The target is the DNA binding domain-containing protein, excisionase family, from Acidimicrobiaceae.

Target sequence: MPKDTNTTKYLLSVEEAAILLGIDRSTAYRSITDGTFPVRVLTIGRRKKVSRAALMRVLNGETPAVAS

Starting nanobody, numbered sequentially along the chain: QVQLQESGGGLVQAGGSLRLSCAASGNTSGTFRTGWYRQAPGKERELVASISNHGILLYADSVKGRFTISRDNAKNTVYLQMNSLKPEDTAVYYCAALKFGGRYNDQQYGGAIIYWGQGTQVTVSS

Co-folded model of the target and the binder:
Amino acid sequence: MPKDTNTTKYLLSVEEAAILLGIDRSTAYRSITDGTFPVRVLTIGRRKKVSRAALMRVLNGETPAVAS
Amino acid sequence: QVQLQESGGGLVQAGGSLRLSCAASGNTSGTFRTGWYRQAPGKERELVASISNHGILLYADSVKGRFTISRDNAKNTVYLQMNSLKPEDTAVYYCAALKFGGRYNDQQYGGAIIYWGQGTQVTVSS
Repeated sequence: MPKDTNTTKYLLSVEEAAILLGIDRSTAYRSITDGTFPVRVLTIGRRKKVSRAALMRVLNGETPAVAS
Repeated sequence: QVQLQESGGGLVQAGGSLRLSCAASGNTSGTFRTGWYRQAPGKERELVASISNHGILLYADSVKGRFTISRDNAKNTVYLQMNSLKPEDTAVYYCAALKFGGRYNDQQYGGAIIYWGQGTQVTVSS
């Protein structure tokens, strides 16, 4: 798996997630609006957050089950 | 959907080089990363290298400095140049394309779709 620093951050901003996915910020926000973002987006207060573990699973070639 | 055709695998002596190719065809719209994964006997499949549609690279630590991923957009082809090969690099190498989700049950999440090639064997003898 790609290595991260000794400091583990469990939730990422949309911008941080975009960096890891290798897409620009506008593409990330558009995909969230369209419902096509690669992992679940959480709303915590007024902020959108993404699980780092879920992103790493996608990058490692795993697809999470999509809830119906 | 997306068809991926790998080529370039084979048998090589330790210290040698191989170049893998992955040609993509079909509907490639929505692909945000293409890359190489490998699976050795008795091990889980692992990321080797991937490249985003904007050129952002990821490499496994075990291959950094030895492997180089690149893309030819005109040919819809991604390459993996493998130098200084070691016996522990022996595996089936799979090309994968990661697409934005196609199923839409929740406006916040469509999931990722991953298309896999058939795999190509790389064997590195000592």

Structures and effects alike are computed, not measured: each effect comes from comparing how a structure prediction model scores the interfaces.

The first variant carries two substitutions in CDR3, G101S and Y109Q. In the starting nanobody, Gly101 forms a backbone-to-backbone hydrogen bond with the target's Thr36, while Tyr109 lies against the target's Val39 and Arg40. Together the substitutions are predicted to impair binding, so the starting design remains the current lead. Ser101 now only grazes Thr36, and Gln109 holds no lasting contact with the target. A likely reason is that glutamine, polar and without a ring, does not replace the broad surface that tyrosine lays over Val39 and Arg40.

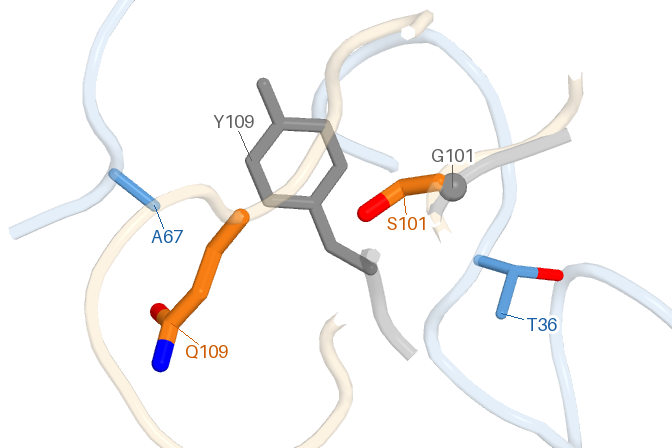
Y109Q and G101S, with the old side chains in gray, the new ones in orange, and the target's Thr36 and Ala67 in blue. These views use one predicted model apiece and draw its polar contacts as dashes; a bond that most other predictions lack is treated as absent in the text.

The next variant combines L58Y in CDR2 with G101Y and Q108F in CDR3. Leu58 packs against the target's Leu59, Gly101 again supplies the backbone bond to Thr36, and Gln108 makes only light contact with several target residues, among them Gly35 and Val39. This combination is predicted to diminish binding severely, and the current lead stands. The model no longer places the nanobody with confidence, so the new contacts cannot be read. Three bulky aromatic rings arriving at once may be more than the interface can fit, though the result does not show which one matters most.

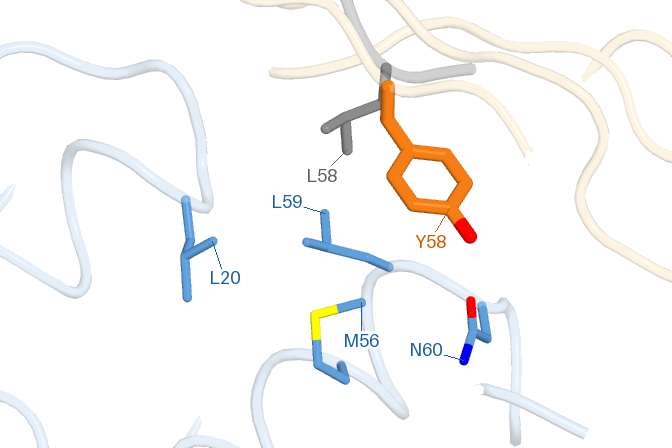
L58Y, shown with the target's Leu20, Met56, Leu59 and Asn60.

Three CDR3 substitutions follow: G101V, Q107Y and Y109D. Gly101 and Tyr109 have the roles already described, and Gln107 has no stable contact with the target. The variant is predicted to bind far less well than the current lead, which is kept. Its placement on the target is too uncertain to show what the new side chains do. Valine adds bulk where glycine has no side chain, which may disturb the close backbone pairing with Thr36, but the three effects cannot be separated here.

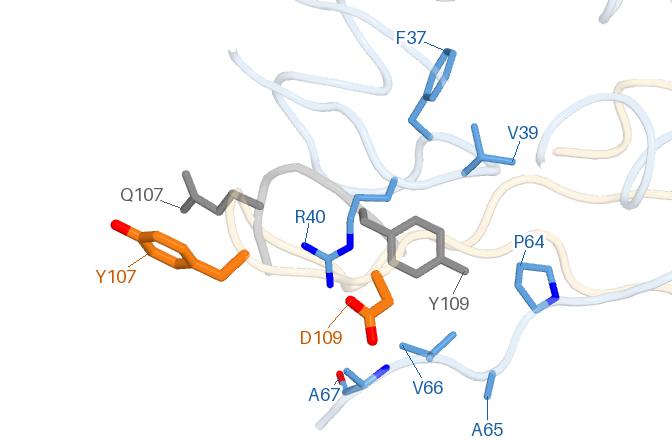
Y109D and Q107Y, laid onto the earlier design's pose, with target residues including Val39, Arg40 and Pro64.

Y109D appears again in the next variant, now with N53S in CDR2 and N105S in CDR3. Asn53 lightly touches the target's Gly22, and Asn105 has no settled contact. This variant is predicted to improve binding, and it becomes the current lead with all three substitutions. Asp109 forms a salt bridge with the target's Arg40, and the backbone of the neighboring Gln108 gains a hydrogen bond to the same arginine. Ser53 makes only a light contact with Ile23, and Ser105 makes none that lasts. The clearest candidate for the gain is the negative charge placed opposite a positive one, although the three substitutions are not tested separately.

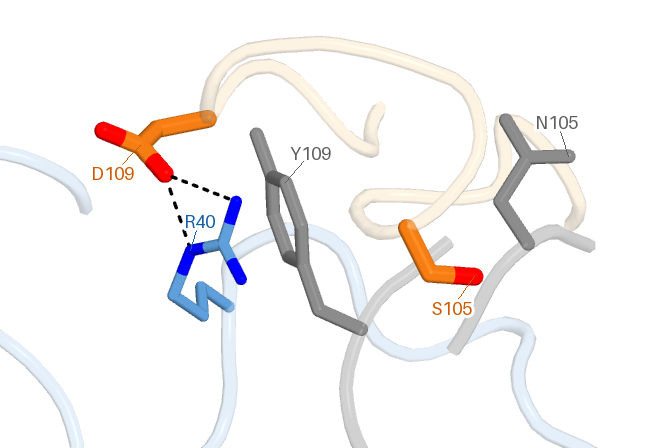
Y109D and N105S, shown with the target's Arg40.

Working from that lead, another variant pairs S53A in CDR2 with G102S in CDR3. Ser53 brushes the target's Ile23, and Gly102 brushes its Phe37. The pair is predicted to impair binding, and the current lead is unchanged. Ala53 loses its slight contact, Ser102 sits lightly near Gly35 instead, and the backbone hydrogen bond from Gln108 to Arg40 disappears. The side chain added at position 102 may shift the loop enough to cost that bond, but this is only an inference.

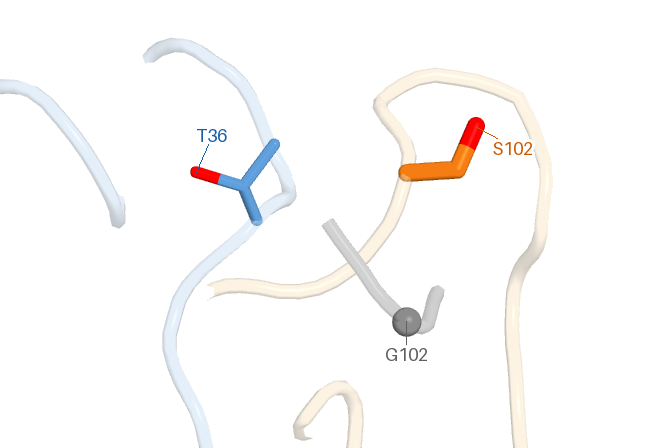
G102S, shown with the target's Thr36.

The following variant brings together R33N in CDR1 with G111A and I114V in CDR3. The side chain of Arg33 hydrogen-bonds to the backbone of the target's Leu21, Gly111 pairs backbone to backbone with Pro38, and Ile114 packs on Gly61. Binding is predicted to fall sharply, and the variant is set aside. No reliable arrangement at the interface emerges. Asparagine is much shorter than arginine and may fail to reach Leu21, which would remove one anchor, but the other two substitutions could contribute as well.

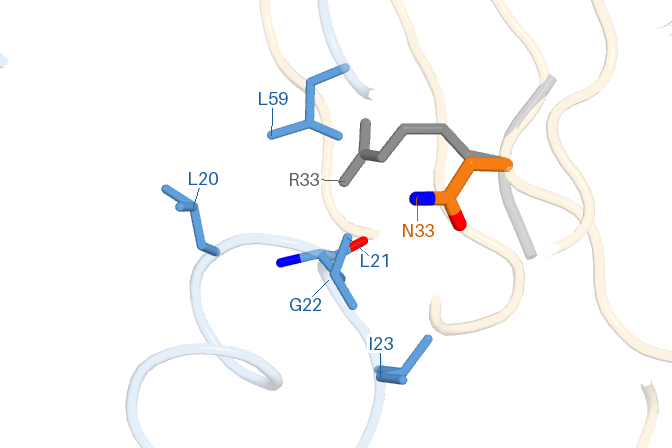
R33N, laid onto the earlier design's pose, with target residues including Leu20, Leu21, Gly22 and Leu59.

In the next variant, CDR3 receives F100L, G101N and Y104A. Phe100 is surrounded by the target's Ile23, Thr27, Ser31, Thr36 and Pro38; Gly101 holds its backbone bond to Thr36; Tyr104 covers Val39, Arg40 and Val41. The three together are predicted to diminish binding by a large margin, leaving the current lead in place. Here the new contacts are visible. Leu100 keeps only Pro38, and Asn101 merely skims Thr36. Ala104 still rests on Val39 and gains a backbone pairing with Phe37, while Asp109 adds contacts to Val39 and Arg40. These gains do not make up for the losses. Leucine, smaller than phenylalanine and without its ring, probably fills the pocket around Ile23 and Thr27 less well.

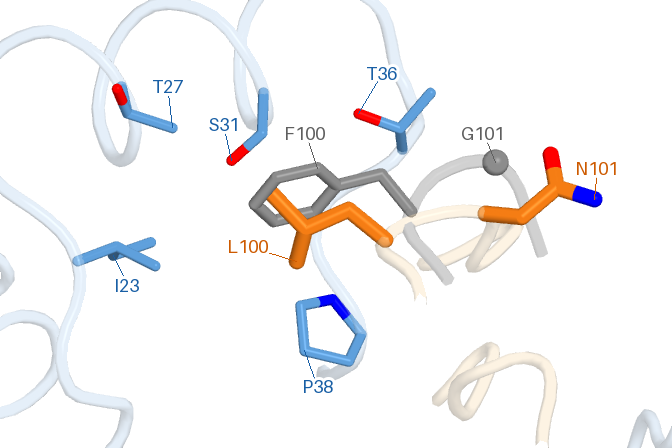
F100L and G101N, shown with the target's Ile23, Thr27, Ser31, Thr36 and Pro38.

Another variant joins H54R in CDR2 to L98W in CDR3. His54 packs on the target's Ile23, Asp24 and Thr27 and hydrogen-bonds to Asp24, while Leu98 packs on Val58. The predicted effect is a large loss of binding, and the current lead carries on. The contacts of Arg54 and Trp98 cannot be stated, because the model is unsure of the pose. Both new side chains are larger than the ones they replace, so crowding is a plausible cause, with no way to assign it to one position.

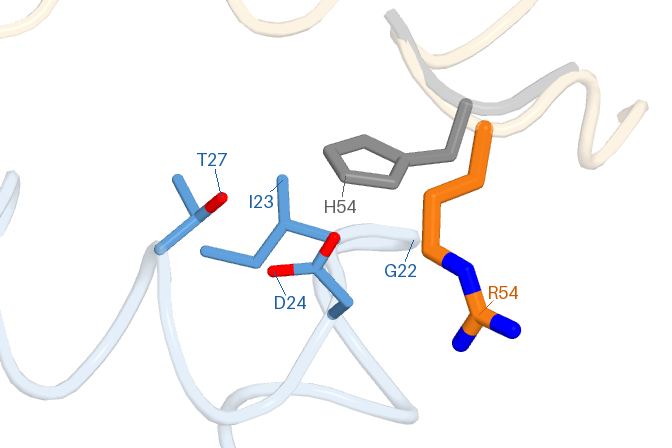
H54R, shown with the target's Gly22, Ile23, Asp24 and Thr27.

S52R in CDR2 and R103L in CDR3 come next. Ser52 packs on the target's Gly22, and its side chain hydrogen-bonds to that residue's backbone; Arg103 only skirts Gly35. This variant is predicted to be much weaker than the current lead and is not carried forward. Its interface is not resolved with any certainty. A long, charged arginine in place of a small serine that sits close to Gly22 is the more likely source of trouble, since Arg103 contributes little contact in the lead.

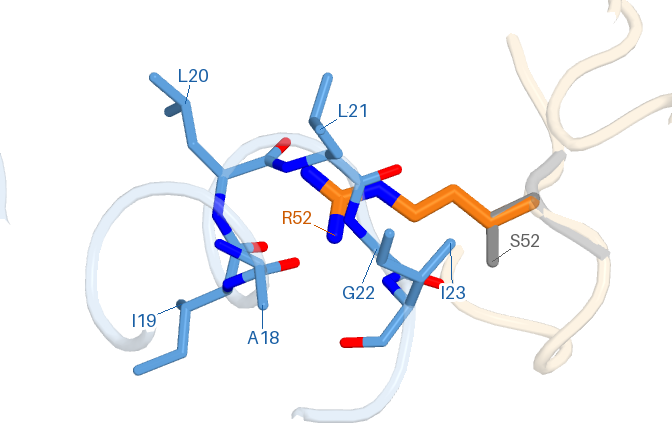
S52R, laid onto the earlier design's pose, with target residues including Leu20, Leu21, Gly22 and Ile23.

The next variant changes F32P and R33Y in CDR1 together with L98V in CDR3. Phe32 packs on the target's Leu21 and Pro38, Arg33 bonds to the backbone of Leu21, and Leu98 lies on Val58. Together these substitutions are predicted to impair binding severely, and the lead does not change. The model gives no dependable picture of the replacements. Proline lacks the aromatic ring of phenylalanine, and tyrosine lacks the charge of arginine, so two neighboring contacts with the target may be lost at once.

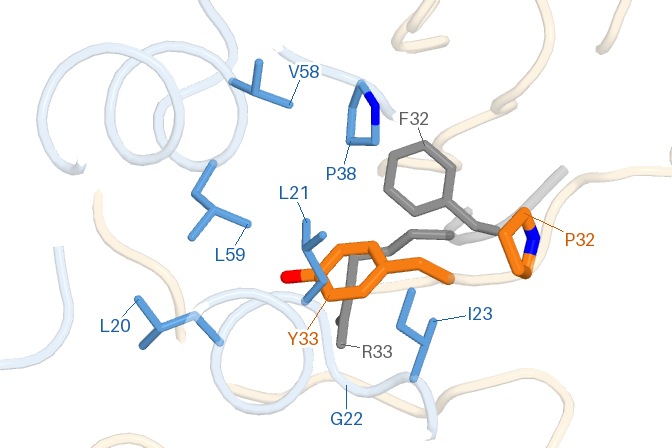
R33Y and F32P, shown with target residues including Leu21, Ile23, Pro38 and Val58.

Three CDR3 glycines are then replaced at once: G101S, G110Q and G111A. Gly101 and Gly111 make backbone pairings with the target's Thr36 and Pro38, and Gly110 lightly touches Pro38 and Pro64. The variant is predicted to bind less well, so the current lead stays. Both backbone pairings survive, and Gln110 makes only light contact with Pro38, Val39 and Arg40. The contacts therefore do not explain the loss.

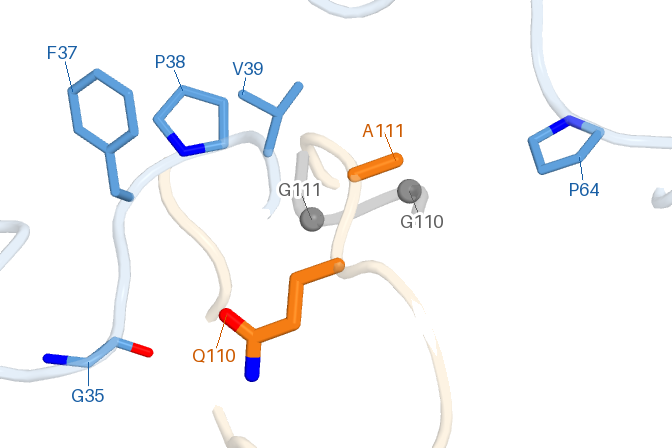
G110Q and G111A, shown with the target's Gly35, Phe37, Pro38, Val39 and Pro64.

A further CDR3 variant contains L98Y, D109S and G110I. In the current lead, Leu98 packs on the target's Val58, Asp109 holds the salt bridge to Arg40, and Gly110 has only its light contacts. Binding is predicted to drop heavily, and none of the three is kept. The resulting pose is too doubtful to interpret. Serine has no charge to pair with Arg40, so the salt bridge cannot persist, but how much of the loss comes from this rather than from Tyr98 or Ile110 is unknown.

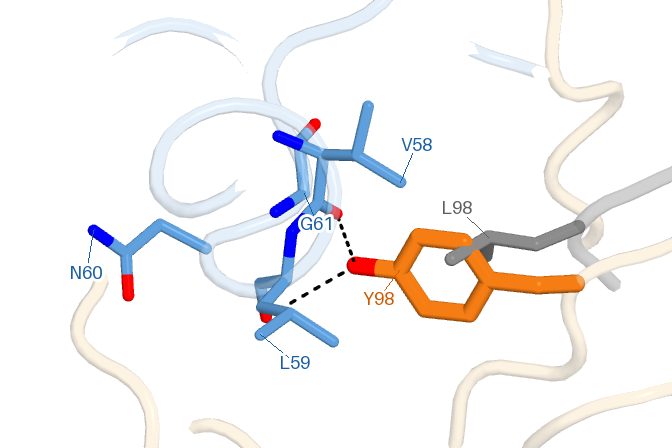
L98Y, shown with the target's Val58, Leu59, Asn60 and Gly61.

T28I in CDR1 and I114H in CDR3 make up the next variant. Thr28 has no stable contact with the target, while Ile114 packs on Gly61. The pair is predicted to diminish binding strongly, and the current lead is retained. Ile28 remains without a steady contact. The side chain of His114 hydrogen-bonds to the backbone of Val58, but the packing on Gly61 is gone, as is the backbone bond from Gln108 to Arg40. Exchanging a greasy side chain for a polar one may cost more here than the new hydrogen bond returns.

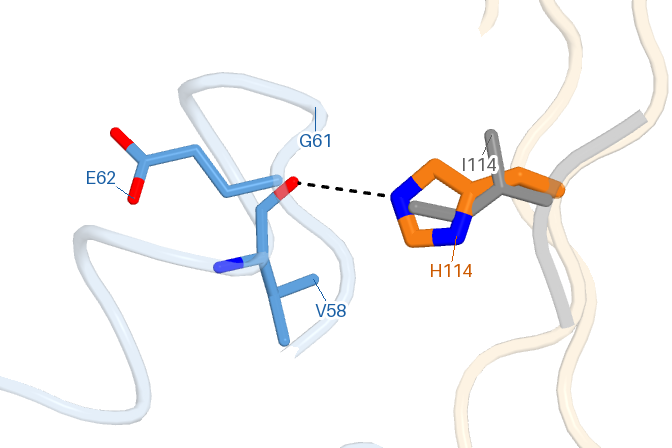
I114H, shown with the target's Val58, Gly61 and Glu62.

The next variant holds two CDR3 substitutions, Y104D and G110W. Tyr104 packs on the target's Val39, Arg40 and Val41, and Gly110 barely meets Pro38 and Pro64. This variant is predicted to boost binding, and it becomes the current lead. Trp110 spreads over Ala54, Arg57, Val58, Glu62, Thr63 and Pro64, while Asp104 has no lasting contact. There are costs: Ala112 loses its backbone bond and packing with Pro38, and Arg103, now resting on Val39, brings its positive charge near that of Arg40. The large aromatic surface of tryptophan probably outweighs them, though the two substitutions are not separated.

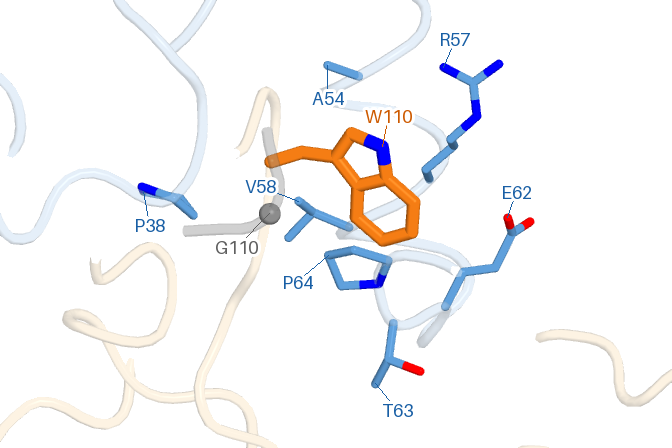
G110W, shown with target residues including Ala54, Arg57, Val58, Glu62 and Pro64.

From this new lead, a variant combines F32L in CDR1 with L98F in CDR3. Phe32 now packs on the target's Pro38 and Val58, and Leu98 also packs on Val58. The exchange is predicted to impair binding greatly, and the current lead is untouched. No trustworthy contacts can be described for Leu32 or Phe98. Although both positions stay hydrophobic, the ring has moved from one to the other, which suggests that shape matters here as well as greasiness.

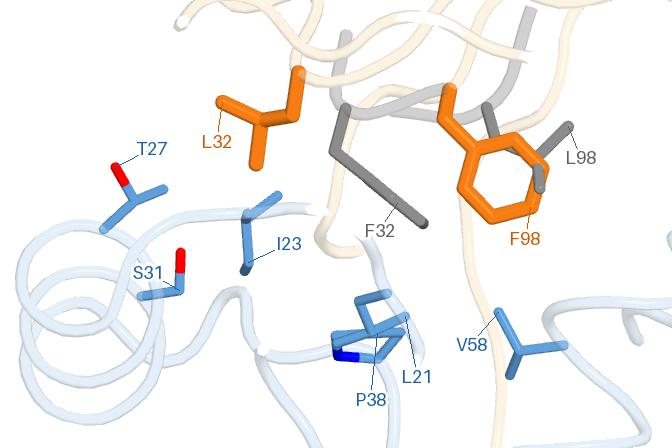
F32L and L98F, shown with target residues including Leu21, Ile23, Pro38 and Val58.

The next variant contains I56Y in CDR2 with G101V and W110G in CDR3. Ile56 packs on the target's Gly22, Gly101 pairs with the backbone of Thr36, and Trp110 provides its broad contact from Ala54 to Pro64. The predicted result is a large loss of binding, and the variant is rejected. The model cannot settle on a pose. Returning position 110 to glycine removes the whole tryptophan surface, a plausible contribution, but Tyr56 and Val101 may also do harm.

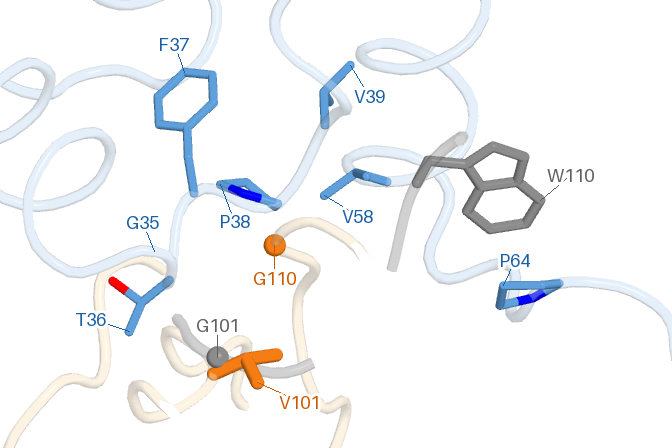
W110G and G101V, laid onto the earlier design's pose, with target residues including Thr36, Pro38, Val58 and Pro64.

The best design overall is therefore the lead that carries N53S, Y104D, N105S, Y109D and G110W, and it is predicted to bind far better than the starting nanobody.

Final nanobody: QVQLQESGGGLVQAGGSLRLSCAASGNTSGTFRTGWYRQAPGKERELVASISSHGILLYADSVKGRFTISRDNAKNTVYLQMNSLKPEDTAVYYCAALKFGGRDSDQQDWGAIIYWGQGTQVTVSS

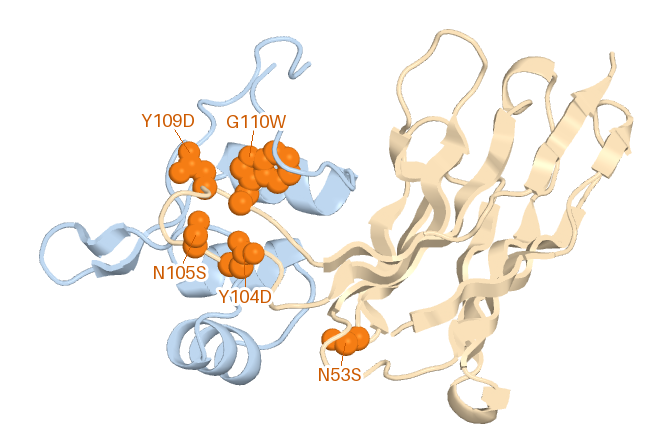
The whole final complex, with the target in pale blue, the nanobody in pale orange, and the side chains that differ from the start as orange spheres.

The predictions favor a nanobody that meets this target with a greasy, closely fitted core and a charged contact at its edge. In the core, binder residues Phe32 and Phe100 supply aromatic rings around the target's Ile23, Pro38 and neighboring residues, and Leu98 covers Val58. Every variant that alters one of these three is predicted to be far weaker, including those that put valine, phenylalanine, tyrosine or tryptophan at position 98, although each also carries other substitutions. Ile114 is best left as a hydrophobic side chain against Gly61; even the variant containing valine there fares badly, again in company.

Polar anchors need similar care. Arg33 reaches the backbone of Leu21, Ser52 that of Gly22, and His54 contacts Asp24; no variant replacing any of them is predicted to do well. Gly101 is best kept as glycine beside Thr36. Serine, asparagine, valine and tyrosine all appear in weaker variants, and serine does so even when the backbone bond survives.

Two positions reward a particular kind of side chain. Position 109 favors a negative charge facing the target's Arg40, since the variants with neutral glutamine or serine are weaker. Position 110 favors a large aromatic: tryptophan appears in an improved variant, while those with glutamine or isoleucine decline. What to avoid is added bulk near Gly22 and Thr36, loss of aromatic surface in the core, and loss of the charge opposite Arg40. Because most substitutions are tested in groups, these are predicted tendencies rather than proven effects of single residues.